A binder for this site on a GntR family transcriptional regulator from Alcanivoracaceae has to satisfy two kinds of chemistry at once. A helix rich in arginine and lysine lies beside a patch of leucine, methionine and phenylalanine, so greasy surface must be covered while the neighbouring charges keep access to water or a polar partner.

Target sequence: MMTLDDFEIHDISAFPVVRFFPASLPEGYALRWEEEMNALIAQPEPFVVLLGNAEVAQETHQDRKRRTLWLKRNRDALARACKGMVGVQPNAAKRLVMQTQSAALAGLFNVPLRIVASVEEAERLGRVFLSE

Starting design, a helical minibinder of 70 residues: SVKLTEEEYEKLSPDEYYEQLAKEQLALFRLAGIPIPPSATVESVAEDLRRGGGNPPFQMMVEMLAIKLN

Here is the predicted structure of the unmutated complex.
Amino acid sequence: MMTLDDFEIHDISAFPVVRFFPASLPEGYALRWEEEMNALIAQPEPFVVLLGNAEVAQETHQDRKRRTLWLKRNRDALARACKGMVGVQPNAAKRLVMQTQSAALAGLFNVPLRIVASVEEAERLGRVFLSE
Amino acid sequence: SVKLTEEEYEKLSPDEYYEQLAKEQLALFRLAGIPIPPSATVESVAEDLRRGGGNPPFQMMVEMLAIKLN
Repeated sequence: MMTLDDFEIHDISAFPVVRFFPASLPEGYALRWEEEMNALIAQPEPFVVLLGNAEVAQETHQDRKRRTLWLKRNRDALARACKGMVGVQPNAAKRLVMQTQSAALAGLFNVPLRIVASVEEAERLGRVFLSE
Repeated sequence: SVKLTEEEYEKLSPDEYYEQLAKEQLALFRLAGIPIPPSATVESVAEDLRRGGGNPPFQMMVEMLAIKLN
């Protein structure tokens, strides 16, 4: 298993709660993101992903494309390993829109998917997803 | 059709890539029953996606679900 010093993109300090809260998305970041995701799905312990909403510089199309291709290749492995996703949106109006959209998406594919107001709430709910 | 192979994705220009993401998002929202404004076009959604600055939660989820459609 990778150590905390090995992860640069994802914060695994509270594993199996994994935080993707980038402060920036510099050109080329998706290669490292991919390596970390490969490590996460290769290890046997199920995890959840918390997704931040911090305003970051726009990622390049090449990085976004790399991330898309990784998802296509690893969809089934990720679905088995990841027990849910929780997005953080502090803004109430934006949160309501995102909650409506995420509920429709989760219902269609039966994916545990929620949007909450705070990191603390997201961590609590992520641990609920881990308990099934 | 929104279905592309990995090879086809790799060859997309930046403009074509955002158009493809827009097509995938619109197809997914229609399937899920999420309301789409009547004025929305592939072009307008692609421009919004190009200007989107890093709301990875929804973009990642849309990408995962659109791949399932392909």

All structures and changes in binding are computed predictions, and none has been checked by measurement. Each step makes mutations in the current lead, the best binder so far.

Consider Y18R+E63K, which is predicted to worsen binding. In the current lead, Tyr18 rests against target His61, and Glu63 forms salt bridges with target Arg64 and Arg67. The variant cannot be placed reliably, so its contacts are unknown. Repulsion between the added positive charges and the basic helix is a plausible cause, and the pair is dropped.

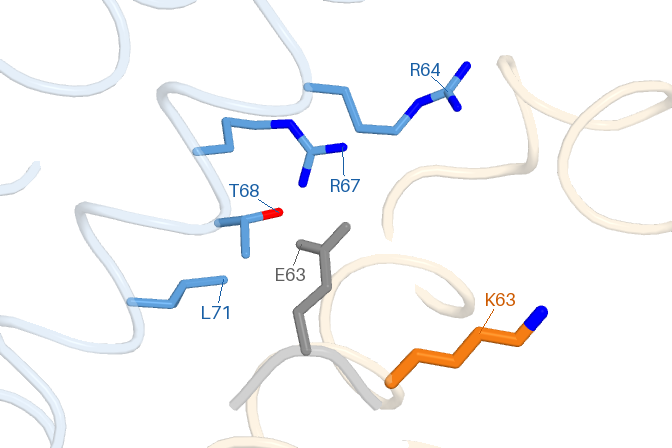
E63K near target Arg64, Arg67, Thr68 and Leu71, with the old side chain gray, the new one orange and target residues blue. Throughout, dashed lines are the polar contacts of just the one model drawn; only those that persist from model to model count as bonds in the text.

As long as E6Q+F58L is included, the binder is expected to track the current lead closely. Neutral Gln6 stays against target Leu69 but gives up the salt bridge to target Arg73, while the smaller Leu58 loses target Met98 and Ile115. New contacts elsewhere, including a salt bridge from binder Glu24 to target Lys72, may compensate. Neither mutation is kept.

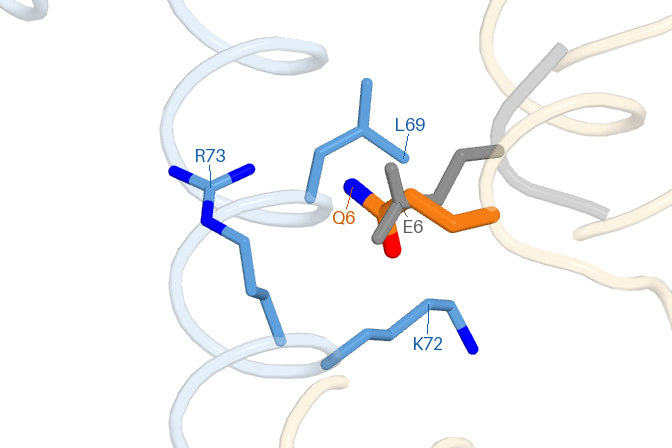
E6Q beside target Leu69, Lys72 and Arg73.

With E6D+F58V, predicted affinity stays where it was. The binder's Asp6 preserves the negative charge and pairs with both Lys72 and Arg73 of the target, whereas Val58 finds no lasting partner. Taken with the previous step, this suggests that the aromatic ring at binder position 58 is dispensable. The current lead stands.

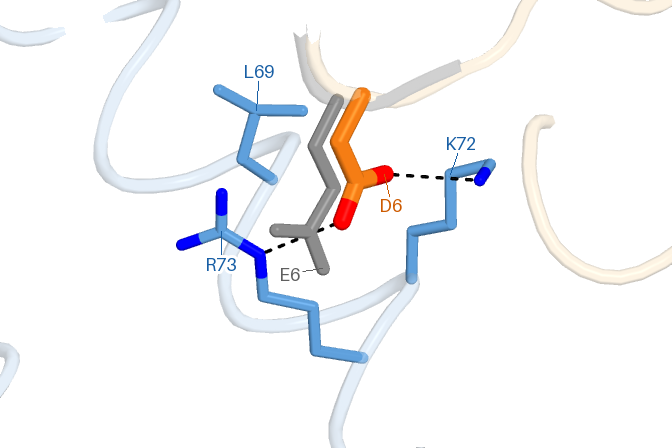
E6D beside target Leu69, Lys72 and Arg73.

Here F58L+L65A is examined. Modelled binding is unaffected, and the pair is set aside. Binder Leu58 now meets target Asn53 and Met98, and trimming binder Leu65 to alanine sacrifices target Leu105 while retaining Phe109. This part of the fourth helix appears to tolerate less nonpolar bulk.

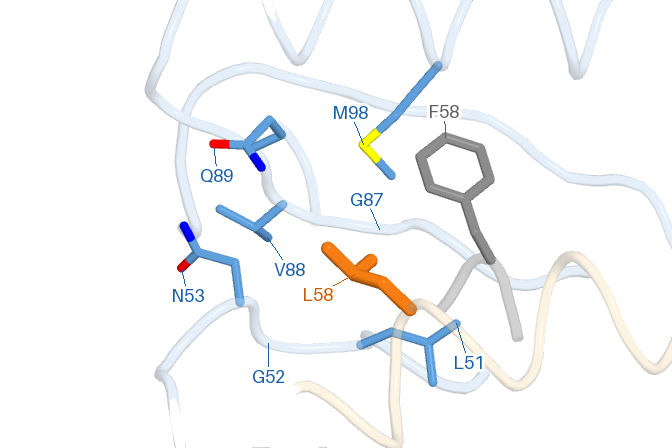
F58L among target residues including Leu51, Asn53 and Met98.

Consider R50S+G54F, which tends to leave computed binding alone. The backbone hydrogen bond between binder Arg50 and target Gln58 disappears, and the serine only brushes target Arg64. Binder Phe54, like the loop glycine it replaces, hardly reaches the target, so its ring probably buries little surface. Neither is carried forward.

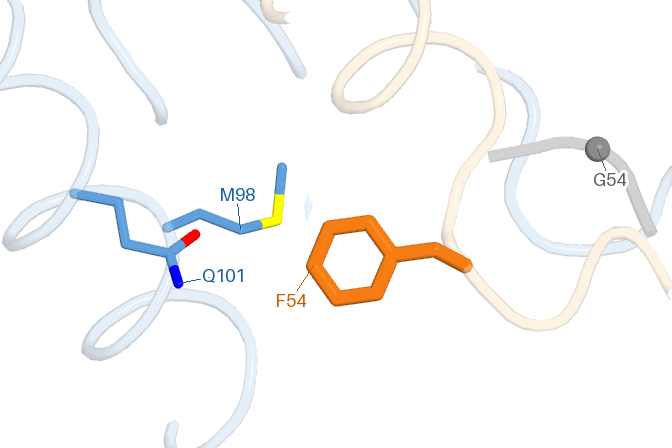
G54F with target Met98 and Gln101, the old binder overlaid on the new pose.

As long as it carries R51L+M60Q, the binder is predicted to keep pace with the current lead, which stays in place. Binder position 51 only grazes target Gln58 with either side chain. Binder Met60 lies against target Phe20, while polar glutamine makes just glancing contacts in that largely nonpolar pocket. The contacts do not explain why this goes unpenalized.

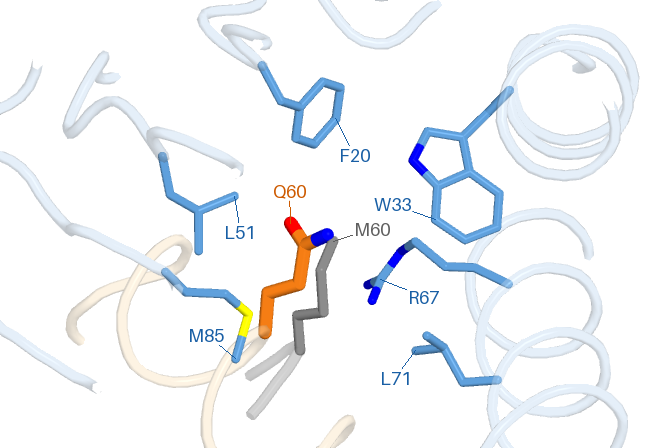
M60Q among target Phe20, Trp33, Leu51, Arg67, Leu71 and Met85.

With Y9F+Q59D, modelled affinity holds level. Binder Phe9 covers target Thr68, Leu69 and Lys72 as tyrosine does and adds Lys65, suggesting that the hydroxyl is unnecessary. Binder Asp59 exchanges a hydrogen bond to target Arg64 for simple packing and brings its charge near the like charge of target Glu59. The pair is not adopted.

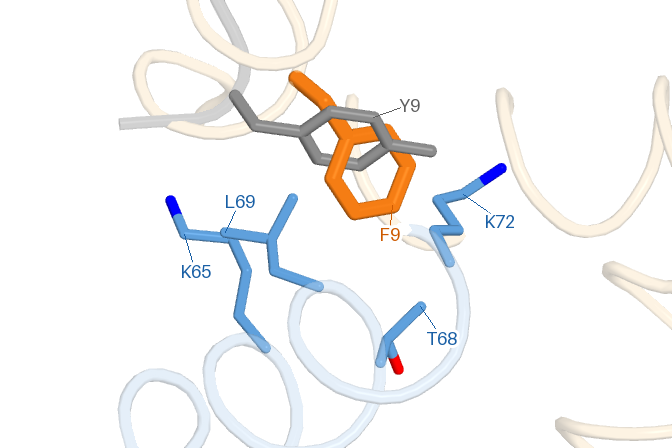
Y9F with target Lys65, Thr68, Leu69 and Lys72.

This step examines M61I+M64I. Predicted binding is essentially unchanged, and the current lead keeps both methionines. Binder position 61 switches from target Leu113 to Leu51, and position 64 holds target Leu71 and Met85 but loses Leu78. Branched isoleucine has less reach than methionine, yet seems to supply enough nonpolar surface.

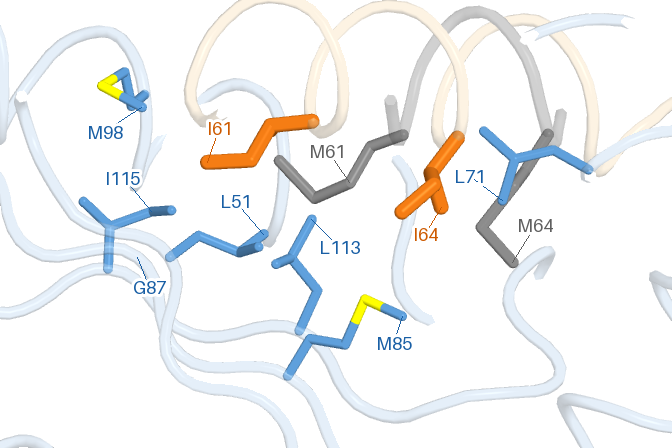
M61I+M64I among target residues including Leu51, Leu71, Met85 and Leu113.

Consider Q59D+M61F, which makes little difference to computed binding. Binder Phe61 extends beyond target Leu113 to Leu51, Met98 and Ile115. Binder Asp59 replaces the hydrogen bond to target Arg64 with a salt bridge, but again sits close to target Glu59. That repulsion may offset the gains, or the extra packing may be worth little. Neither mutation is retained.

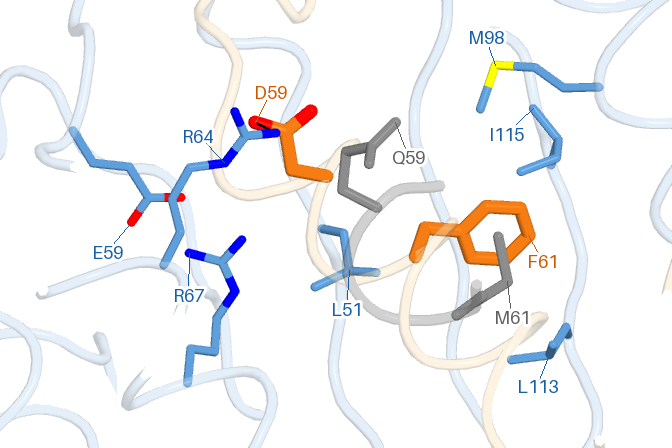
Q59D+M61F with target Leu51, Glu59, Arg64, Met98, Leu113 and Ile115.

As long as P57A+K68R is present, the binder is expected to match the current lead. Its Ala57 keeps proline's contact with target Leu51 and adds Phe20. Its Arg68 leaves target Arg75 to lie against Leu108 and hydrogen bond to that residue's backbone. The exchange appears roughly even, and the pair is left behind.

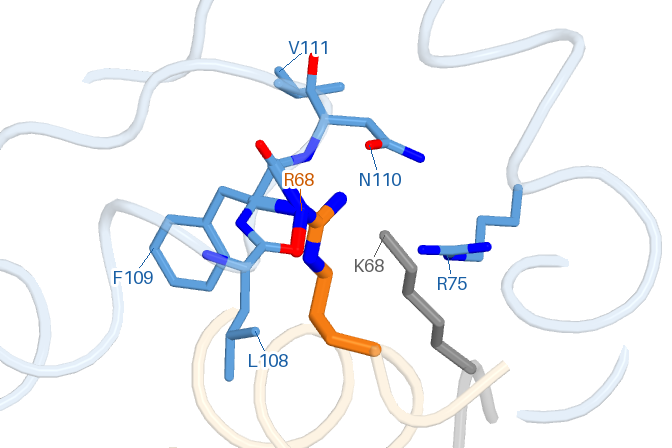
K68R near target Arg75, Leu108 and Phe109.

With L31M+M64V, computed affinity remains about the same. Binder Met31 fails to hold the leucine's contact with target Leu108, and the short Val64 reaches target Leu71 but no longer Leu78 or Met85. Why the lost packing costs so little is unclear. The starting design is still the current lead.

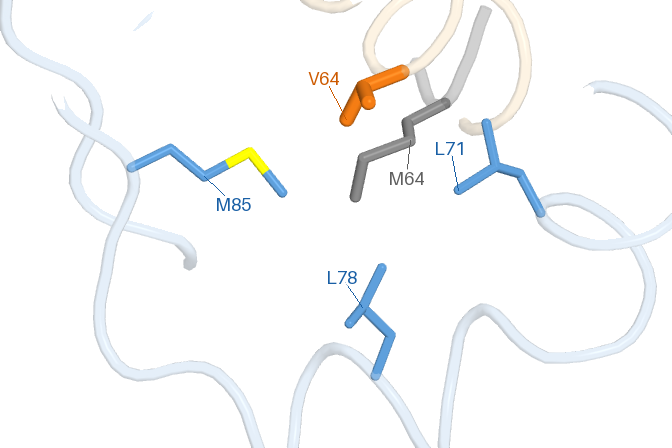
M64V with target Leu71, Leu78 and Met85.

Here E6W+N70D is examined. Predicted binding is unaffected, although the binder shifts on the target. Its Trp6 lies across target Leu69, Lys72 and Arg73, and the broad ring may make up for the lost salt bridge to Arg73. At the binder's terminus, Asp70 loses a marginal contact with target Lys72. Neither is kept.

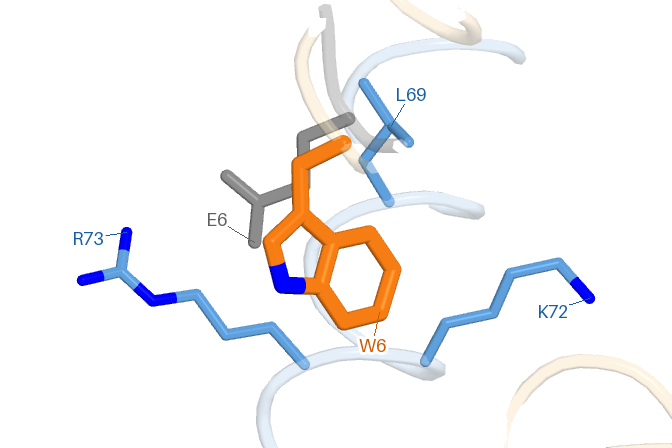
E6W beside target Leu69, Lys72 and Arg73.

Consider E63I+I67E, which is predicted to improve binding. Binder position 63 gives up its salt bridges to target Arg64 and Arg67 and, as isoleucine, settles against target Thr68, Leu71 and Lys72. One turn along, binder position 67 trades packing against target Leu71 and Lys72 for contact with Lys72 and Arg75, including a salt bridge to the lysine. Binder Glu24 also pairs with that lysine.

The swap preserves net charge, so the benefit probably comes from placement: the hydrocarbon meets the nonpolar face of the target helix, while the acid still finds a positive partner. Neither mutation can be credited alone, and both enter the current lead.

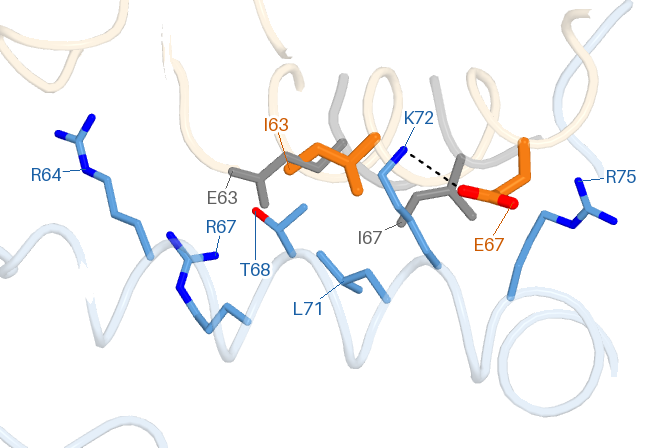
E63I+I67E along target Arg64, Arg67, Thr68, Leu71, Lys72 and Arg75.

As long as Y9Q+E10Y is included, the binder is predicted to underperform the current lead by a wide margin. Before the change, binder Tyr9 covers target Leu69 and Lys72, while binder Glu10 touches target Leu69 and makes a backbone hydrogen bond with Lys65. No trustworthy arrangement emerges for the variant. Losing the ring, the negative charge or both may unseat the first helix, and the pair is rejected.

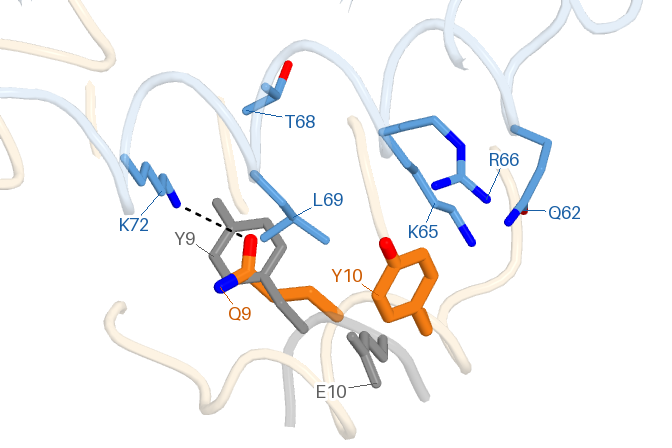
Y9Q+E10Y near target Lys65, Thr68, Leu69 and Lys72.

With G52T+F58V, predicted affinity rises sharply. Binder Gly52 only skims target Arg64, whereas Thr52 forms a hydrogen bond between its own backbone and that of target Ala57. Binder Val58 keeps target Gln101 but lets go of Leu105. Elsewhere, binder Tyr18 gains a hydrogen bond to target Arg64, and binder Leu31 reaches target Phe109.

Threonine is less flexible than glycine and may steady the end of the third helix in a shape that suits the target. F58V brought no gain alongside E6D, which hints at a role for Thr52, but that was a different background and does not isolate it. Both mutations join the current lead.

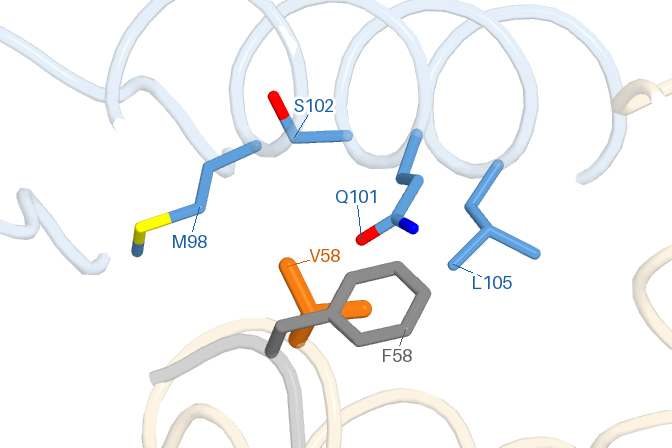
F58V with target Met98, Gln101, Ser102 and Leu105.

This step examines Y18F+L28V. Modelled binding is diminished, and the pair is discarded. Binder Phe18 still leans on target Arg64 but lacks the hydroxyl to hydrogen bond with it. Shortening binder Leu28 to valine loses target Phe109 and leaves only a faint contact with Leu105. Either loss could be responsible.

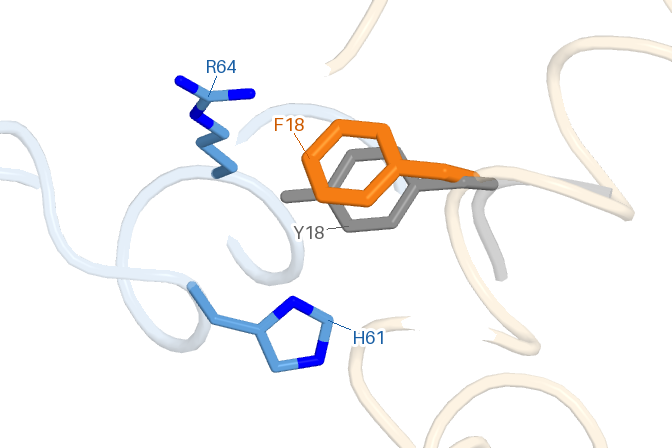
Y18F beside target His61 and Arg64.

Consider L21R+P56S, which tends to leave predicted binding alone. Binder position 21 scarcely reaches target Thr68 in either form, and Ser56 loses proline's packing against target Val56. The bond from binder Thr52 to target Ala57 also disappears, so it may be inessential, or offset by new contacts from binder Asn55 to target Glu59 and Arg67. The pair is not taken up.

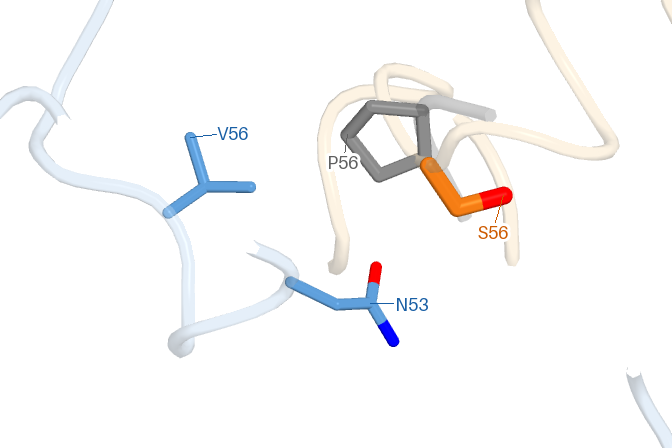
P56S near target Asn53 and Val56.

The best design overall carries G52T+F58V+E63I+I67E and is predicted to bind far better than the starting design.

Its sequence: SVKLTEEEYEKLSPDEYYEQLAKEQLALFRLAGIPIPPSATVESVAEDLRRTGGNPPVQMMVIMLAEKLN

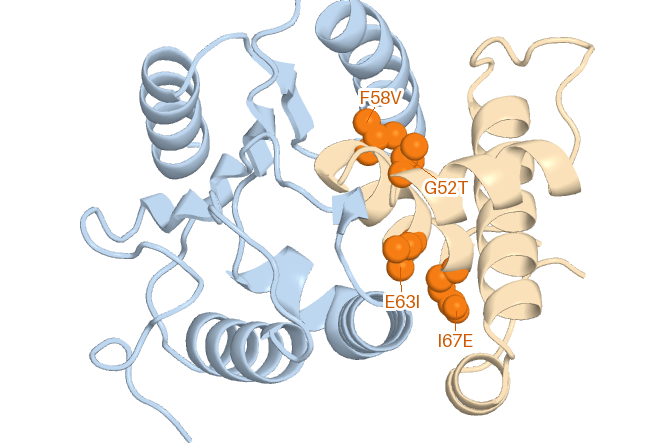
The whole final complex, with the target pale blue, the binder pale orange and side chains that differ from the start as orange spheres.

Along the target's basic helix, the predictions favor a binder with an aromatic ring at position 9, tyrosines at 17 and 18, an aliphatic side chain at 63, and acids at 10, 24 and 67. On the nonpolar patch, they favor hydrophobic cover from binder positions 28, 31, 34, 57, 60, 61 and 64, with latitude in shape at 61 and 64, together with threonine at 52 and compact valine at 58. Binder positions 6, 21 and 51 appear permissive.

Because the mutations come in pairs, so do the cautions. The predictions argue against positive charges at binder positions 18 and 63, against replacing the ring at 9 along with the acid at 10, and against removing the hydroxyl at 18 while shortening the leucine at 28.